# Minibinder mutations against RnfH

The binder covered a patch of the protein RnfH made of short strands and their neighbouring loops, where charged side chains lay among aromatic and aliphatic ones. The starting design was a helical minibinder of 68 residues that set its second helix across this patch.

Target sequence: MSAHLTVQVCYALPGEQTLIQLQLPPGVTLRQAIDASGVLTRHPEIDLTKHKTGVYGKLKPLDAVLADHDRVEIYRPLIVDPKLARQRRVEKSRQEGSVEGRKWLPKDSR

Starting binder sequence: SEEEAFQRALAEVAEEFGEEEAARIQAYFQSFLISLQQEPGDFSLAEFLRRLAEEDPGAAERFRRFLQ

Co-folded model of the target and the binder:
Amino acid sequence: MSAHLTVQVCYALPGEQTLIQLQLPPGVTLRQAIDASGVLTRHPEIDLTKHKTGVYGKLKPLDAVLADHDRVEIYRPLIVDPKLARQRRVEKSRQEGSVEGRKWLPKDSR
Amino acid sequence: SEEEAFQRALAEVAEEFGEEEAARIQAYFQSFLISLQQEPGDFSLAEFLRRLAEEDPGAAERFRRFLQ
């Protein structure tokens, strides 16, 4: 009566997608499915400490247990550097008026 | 392009509301693109926004304001 899970592992790039279907035992985690798929070998730029993962657009940790018919998705990292976004916000405030910046903020806007 | 507009809006969300909020929206977007490739259909930011609003109306509203 043991059922295999049918799961998918997907990694999408602009103009290219890798979609791999697997049959795995019950109790498998996202990490185990990703490893079994071979997607990390095909796309060595994937770094699971930097690329977030999830199922159908909902972020999930690597130790989450998969259900039958789950599609594991490996997301590209955020493009925006938070340090650069903060620097741009400081520049906008400086340009809008004479309001002094926060003293604890880095002076990297210069 | 619509993807470039999405990425610019996502940068504004990260700046204003934090990296975690931007990551959630990005995950929905990438999952939406994956679903489009599995079934024929046209990409549309309007359709993405409608789906995002069903899952998280606040996120959809905040993100929409950065689309021009």

All structures and changes in binding came from computational prediction, and nothing was measured experimentally. Each candidate was compared with the parent sequence, meaning the best design up to that point. Residues belong to the binder unless identified as the target's.

## 1. Q30->F

Q30, in helix 2, lay against target Y75 and R76 and hydrogen-bonded to the R76 backbone. With phenylalanine there, the modelled interface was essentially unchanged, and the parent sequence stayed. The ring kept both neighbours but lost the hydrogen bond, suggesting an even trade of polar for nonpolar contact.

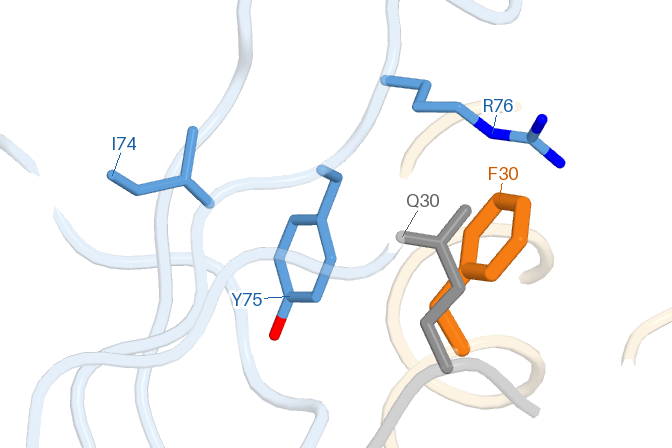
Q30->F beside target Y75 and R76, with the old side chain in gray, the new one in orange and target residues in blue. Only one of the repeated predictions is pictured each time, with dashes for its possible hydrogen bonds; the description keeps to bonds found in a majority of the models.

## 2. A11->F/S31->Y/I34->V

A11, in helix 1, touched target V80. In helix 2, S31 hydrogen-bonded to target R71, E73 and the G57 backbone, while I34 rested on target C10, A12, R71 and E73. Predicted stability held level, and the mutations were dropped.

The binder settled differently: F11 added target R88, Y31 leaned on target Y56, G57 and E73, and V34 met target C10 and Q17. The new aromatic contacts may have offset the lost hydrogen bonds.

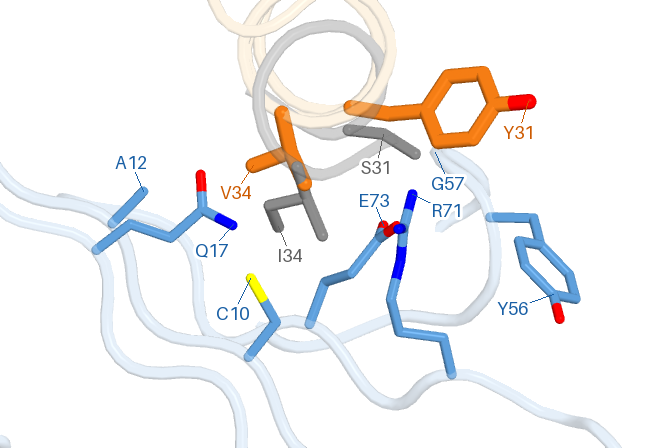
S31->Y/I34->V among target C10, Q17, Y56, G57, R71 and E73.

## 3. A23->M/L36->Q

Both positions were in helix 2, where A23 touched target K52 and L36 had no lasting contact. This candidate was predicted to stabilize the complex and became the parent sequence.

M23 reached target Y75 and L78 as well as K52, while Q36 stayed off the target. A flexible, nonpolar methionine plausibly filled space that alanine left open, though it was not tested alone.

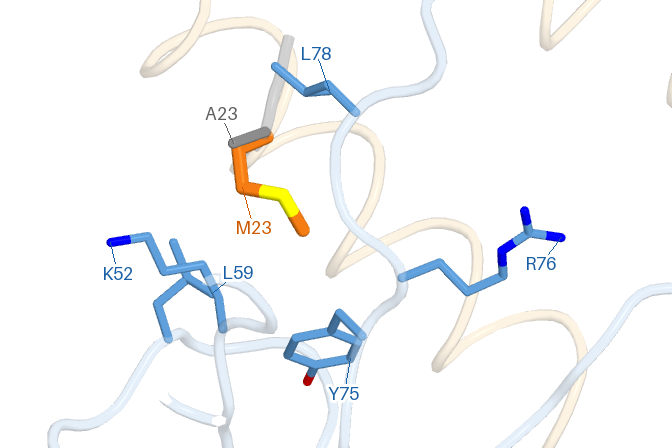
A23->M with target K52, Y75 and L78.

## 4. A14->H/Y28->R/P40->E

Y28, in helix 2, grazed target G57. Neither A14 in helix 1 nor P40 in the loop after helix 2 engaged the target. The modelled interface improved, and all three mutations were carried forward.

E40 formed a salt bridge with target R76, R28 sat more firmly against target G57, and H14 made no consistent contact in this model. The charge pair was a reasonable explanation, but its share could not be separated.

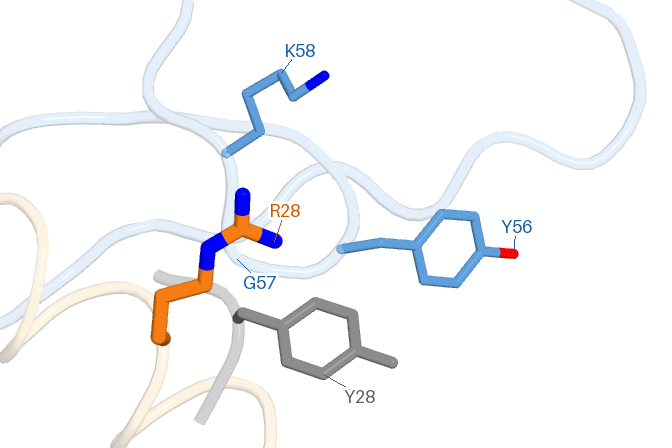
Y28->R near target Y56, G57 and K58.

## 5. E15->Q/R24->F/A27->F

E15, in helix 1, was clear of the target. In helix 2, R24 brushed target G57 and L59, and A27 fitted against target L59 and Y75. Together the mutations were predicted to destabilize the complex, so none was kept.

Both rings contacted target L59, F27 also met K52 and Y75 on the target, and Q15 skimmed target A85 and R88. However, M23 lost target K52 and Y75, and Q26 lost its bond to the target R76 backbone. The rings may have crowded out existing interactions.

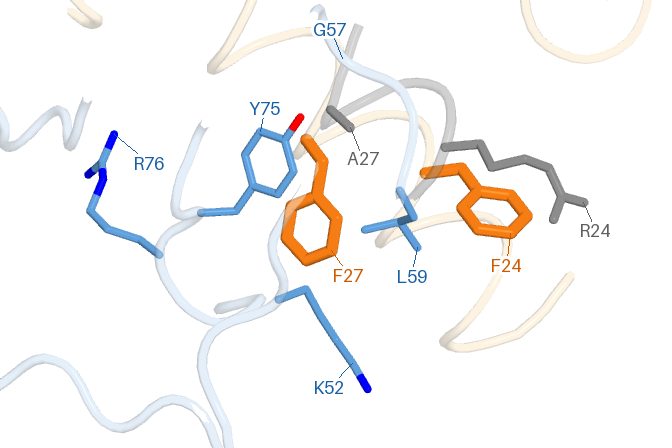
R24->F/A27->F around target K52, L59 and Y75.

## 6. E12->Q

E12, in helix 1, had no persistent partner on the target. Removing its charge made no appreciable difference to the modelled interface, and the parent sequence was retained. Q12 only brushed target A85, consistent with a peripheral position.

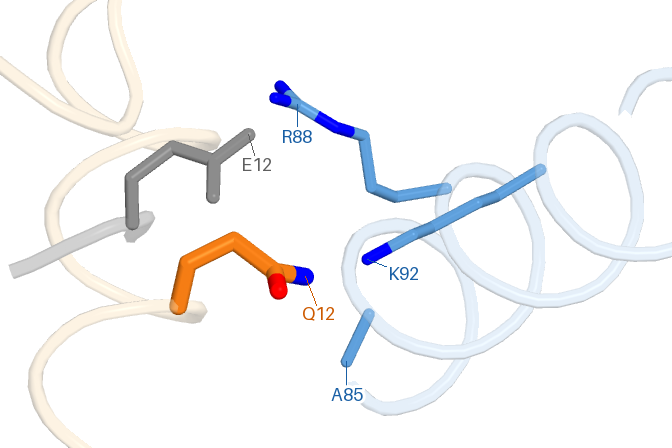
E12->Q near target A85, R88 and K92.

## 7. Q26->L/S31->A

Q26, in helix 2, hydrogen-bonded to the backbone of target R76 and P77 and lay against target L78. S31 touched target Y56 and bonded to target G57, R71 and E73. The modelled interface deteriorated sharply, and the candidate was discarded.

The binder moved, L26 kept only target L78, and A31 made just faint contacts. Neither new side chain could hydrogen-bond, which probably left polar target groups without partners.

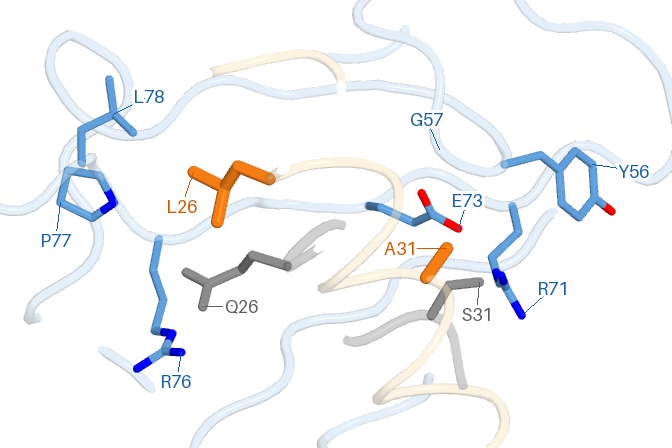
Q26->L/S31->A with target G57, R71, E73, R76, P77 and L78.

## 8. S35->N/E39->L

S35, in helix 2, hydrogen-bonded to target R71, and E39, in the following loop, just reached target G15. The pair was predicted to stabilize the complex and entered the parent sequence.

N35 preserved the bond to target R71, and L39 settled against target G15 and E16. L33 and Q38 gained backbone hydrogen bonds with target Q17, and E40 met target P14. Replacing an acid near target E16 with leucine may have let the loop sit closer, although N35 could also have contributed.

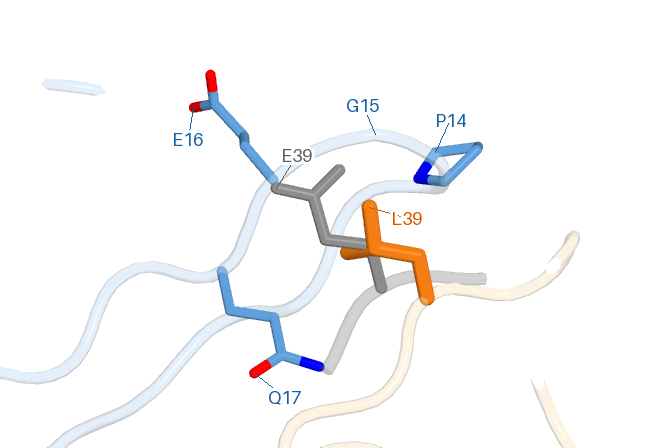
E39->L beside target P14, G15, E16 and Q17.

## 9. L33->A

L33, in helix 2, contacted the target through a backbone hydrogen bond with Q17. Shortening it to alanine was predicted to destabilize the complex severely, and leucine stayed.

That bond disappeared, as did the contacts of Q38, L39 and E40 with target Q17, G15 and P14, respectively. Since alanine has the same backbone, the leucine side chain probably acted indirectly by holding the helix end and loop in position.

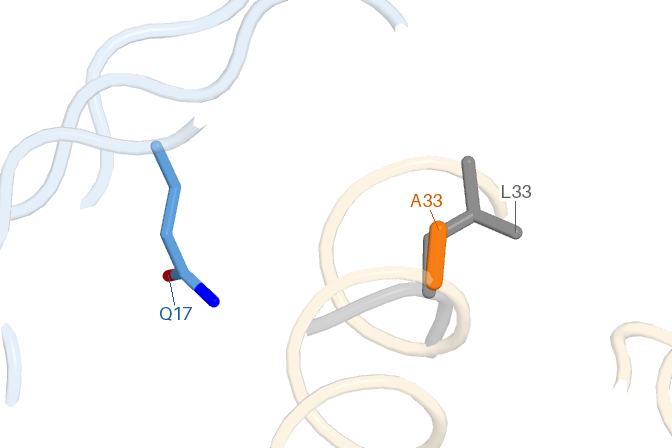
L33->A next to target Q17.

## 10. H14->A/S31->A

In the parent sequence, H14 now rested on target L78, and S31 bonded to target G57, R71 and E73. A large deterioration of the modelled interface ruled out the double alanine.

A14 only skimmed target L78 and P82, A31 lost the hydrogen bonds, and Q26 slipped off target L78. This second setback involving S31->A pointed to the value of the hydroxyl, though both included another mutation.

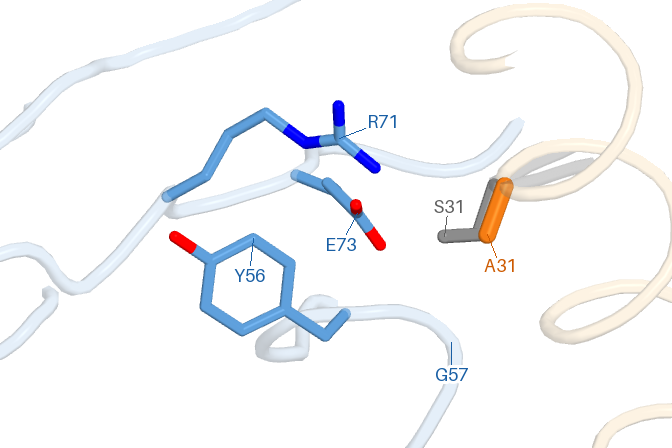
S31->A facing target Y56, G57, R71 and E73.

## 11. A22->R

A22, in helix 2, sat against target L78. Arginine was predicted to be strongly destabilizing and was not adopted.

R22 still touched target L78, but the binder shifted. M23 lost target Y75, and S31 and L33 lost their bonds to target R71 and Q17, despite new contacts elsewhere, including a salt bridge from E3 to target R76. A long, charged side chain apparently fitted poorly at this close nonpolar contact.

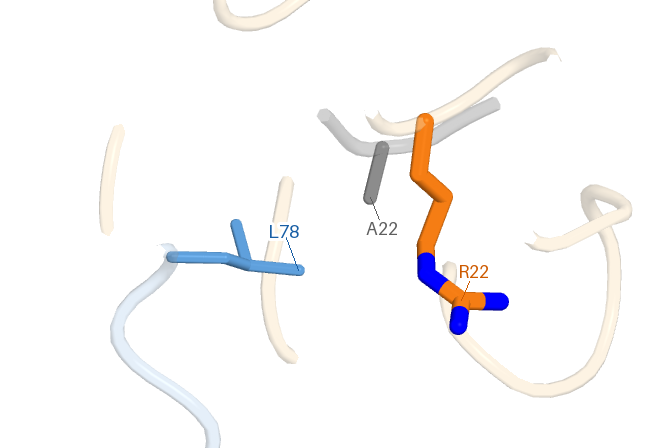
A22->R against target L78.

## 12. F66->Y

F66, in helix 4, had no regular contact with the target. The modelled interface deteriorated on adding the hydroxyl, so phenylalanine remained. Y66 also stayed off the target, yet the L33 backbone bond to target Q17 was lost. Direct contacts did not explain this, and altered packing within the binder was one possibility.

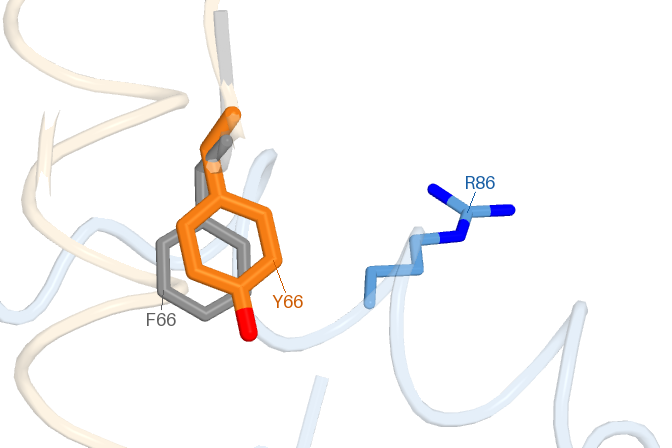
F66->Y shown with target R86.

## 13. E19->W/S31->W

E19, in helix 2, lightly touched target L78, while S31 held its hydrogen bonds to target G57, R71 and E73. The two tryptophans were predicted to destabilize the complex greatly and were set aside.

W19 contacted target K52 and L78, and W31 lay on target Y56, R71 and E73 without the serine's bonds. The binder was displaced, and A27, L33 and L39 each lost a contact. Because tyrosine at 31 had been tolerated in candidate 2, the still larger tryptophan, or its combination with W19, may have been too much to accommodate.

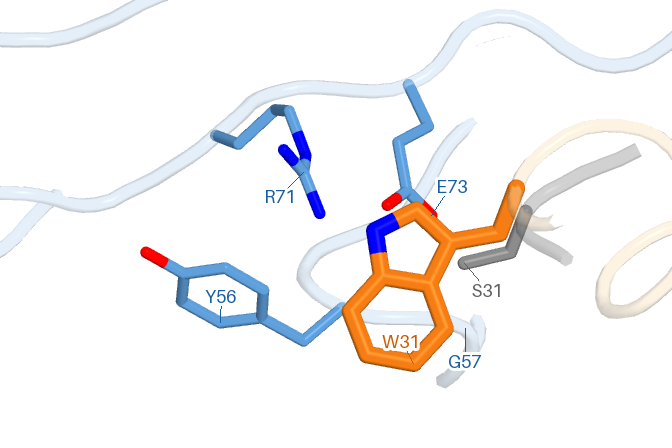
S31->W among target Y56, G57, R71 and E73.

## 14. E15->D/L39->I

E15 had marginal contact with target R86, and L39 lay along target G15 and E16. These conservative mutations caused the modelled interface to deteriorate, and the parent sequence stood.

D15 grazed target A85, R88 and R89, while I39 kept target G15 but lost E16. Isoleucine branches nearer the backbone and may have fitted less well, though the shorter acid could also have mattered.

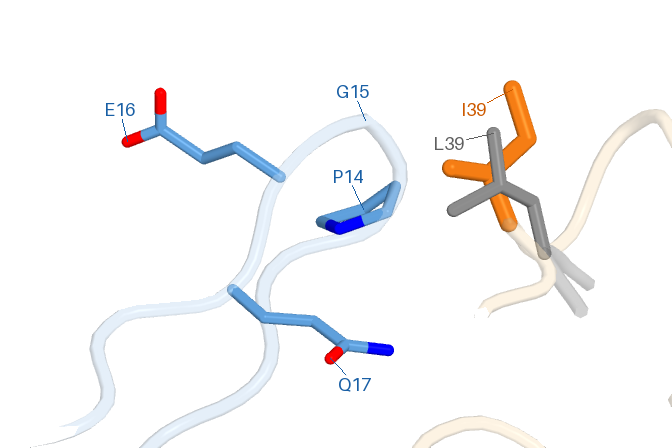
L39->I beside target G15 and E16.

## 15. H14->N/A22->D/N35->Q

H14 and A22 both rested on target L78, and N35 hydrogen-bonded to target R71. The prediction was a much less stable complex, and all three mutations were rejected.

N14 left the target, D22 scarcely reached target L78, and Q35 lost the bond to target R71. M23 also came away from target Y75 and L78, and Q26 lost its bond to the target R76 backbone. Surrounding an exposed leucine with small polar and charged groups probably undermined the nonpolar contact.

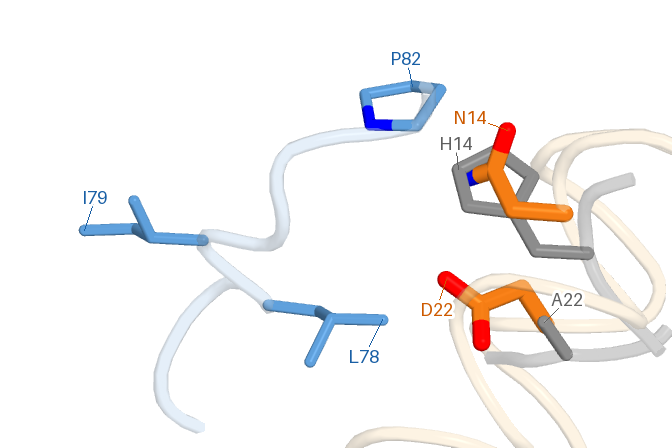
H14->N/A22->D near target L78, I79 and P82.

## 16. Q38->V

Q38, in the loop, made a backbone hydrogen bond with target Q17. With valine, the modelled interface improved, and the mutation was kept. V38 made the same bond, so the contacts did not account for the gain. The branched side chain may have steadied the loop.

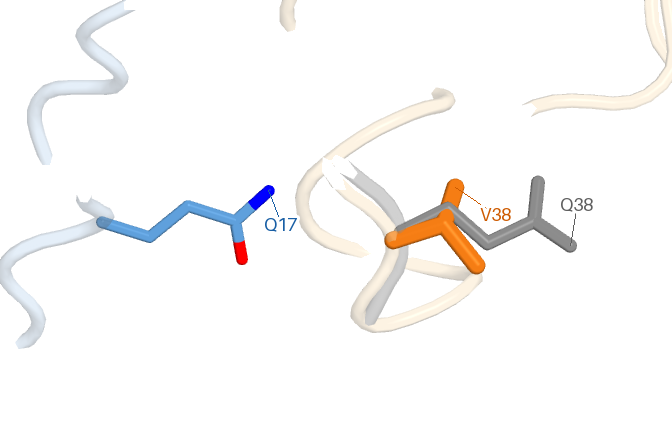
Q38->V next to target Q17.

## Final design and target preferences

Candidate 16 was the best overall, with a confidently modelled interface and a large predicted gain in stability over the start. It carried A14->H/A23->M/Y28->R/S35->N/L36->Q/Q38->V/E39->L/P40->E.

Final binder sequence: SEEEAFQRALAEVHEEFGEEEAMRIQARFQSFLINQQVLEGDFSLAEFLRRLAEEDPGAAERFRRFLQ

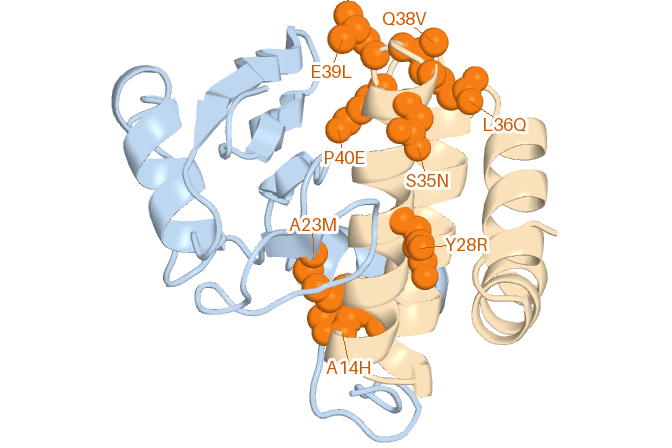
The final complex, with the target in pale blue, the binder in pale orange and side chains that differ from the start as orange spheres.

The predictions favored close, largely nonpolar cover over target L59, Y75 and L78, supplied by small alanines at 22 and 27, methionine at 23, and L10 and H14 from helix 1. Beside this, they favored polar side chains: Q26 for the target R76 backbone, S31 for target G57, R71 and E73, and N35 for target R71. Toward the loop, the preferred design set I34 over target C10 and A12, L33 and V38 in backbone bonds with target Q17, L39 along target G15 and E16, and an acid at 40 opposite target R76.

The clearest things to avoid, each tested alone, were arginine at 22, alanine at 33 and tyrosine at 66. Evidence from combined mutations also weighed against aspartate at 22, alanine or tryptophan at 31, leucine at 26, and paired rings at 24 and 27. Added bulk brought no predicted benefit when it displaced existing contacts.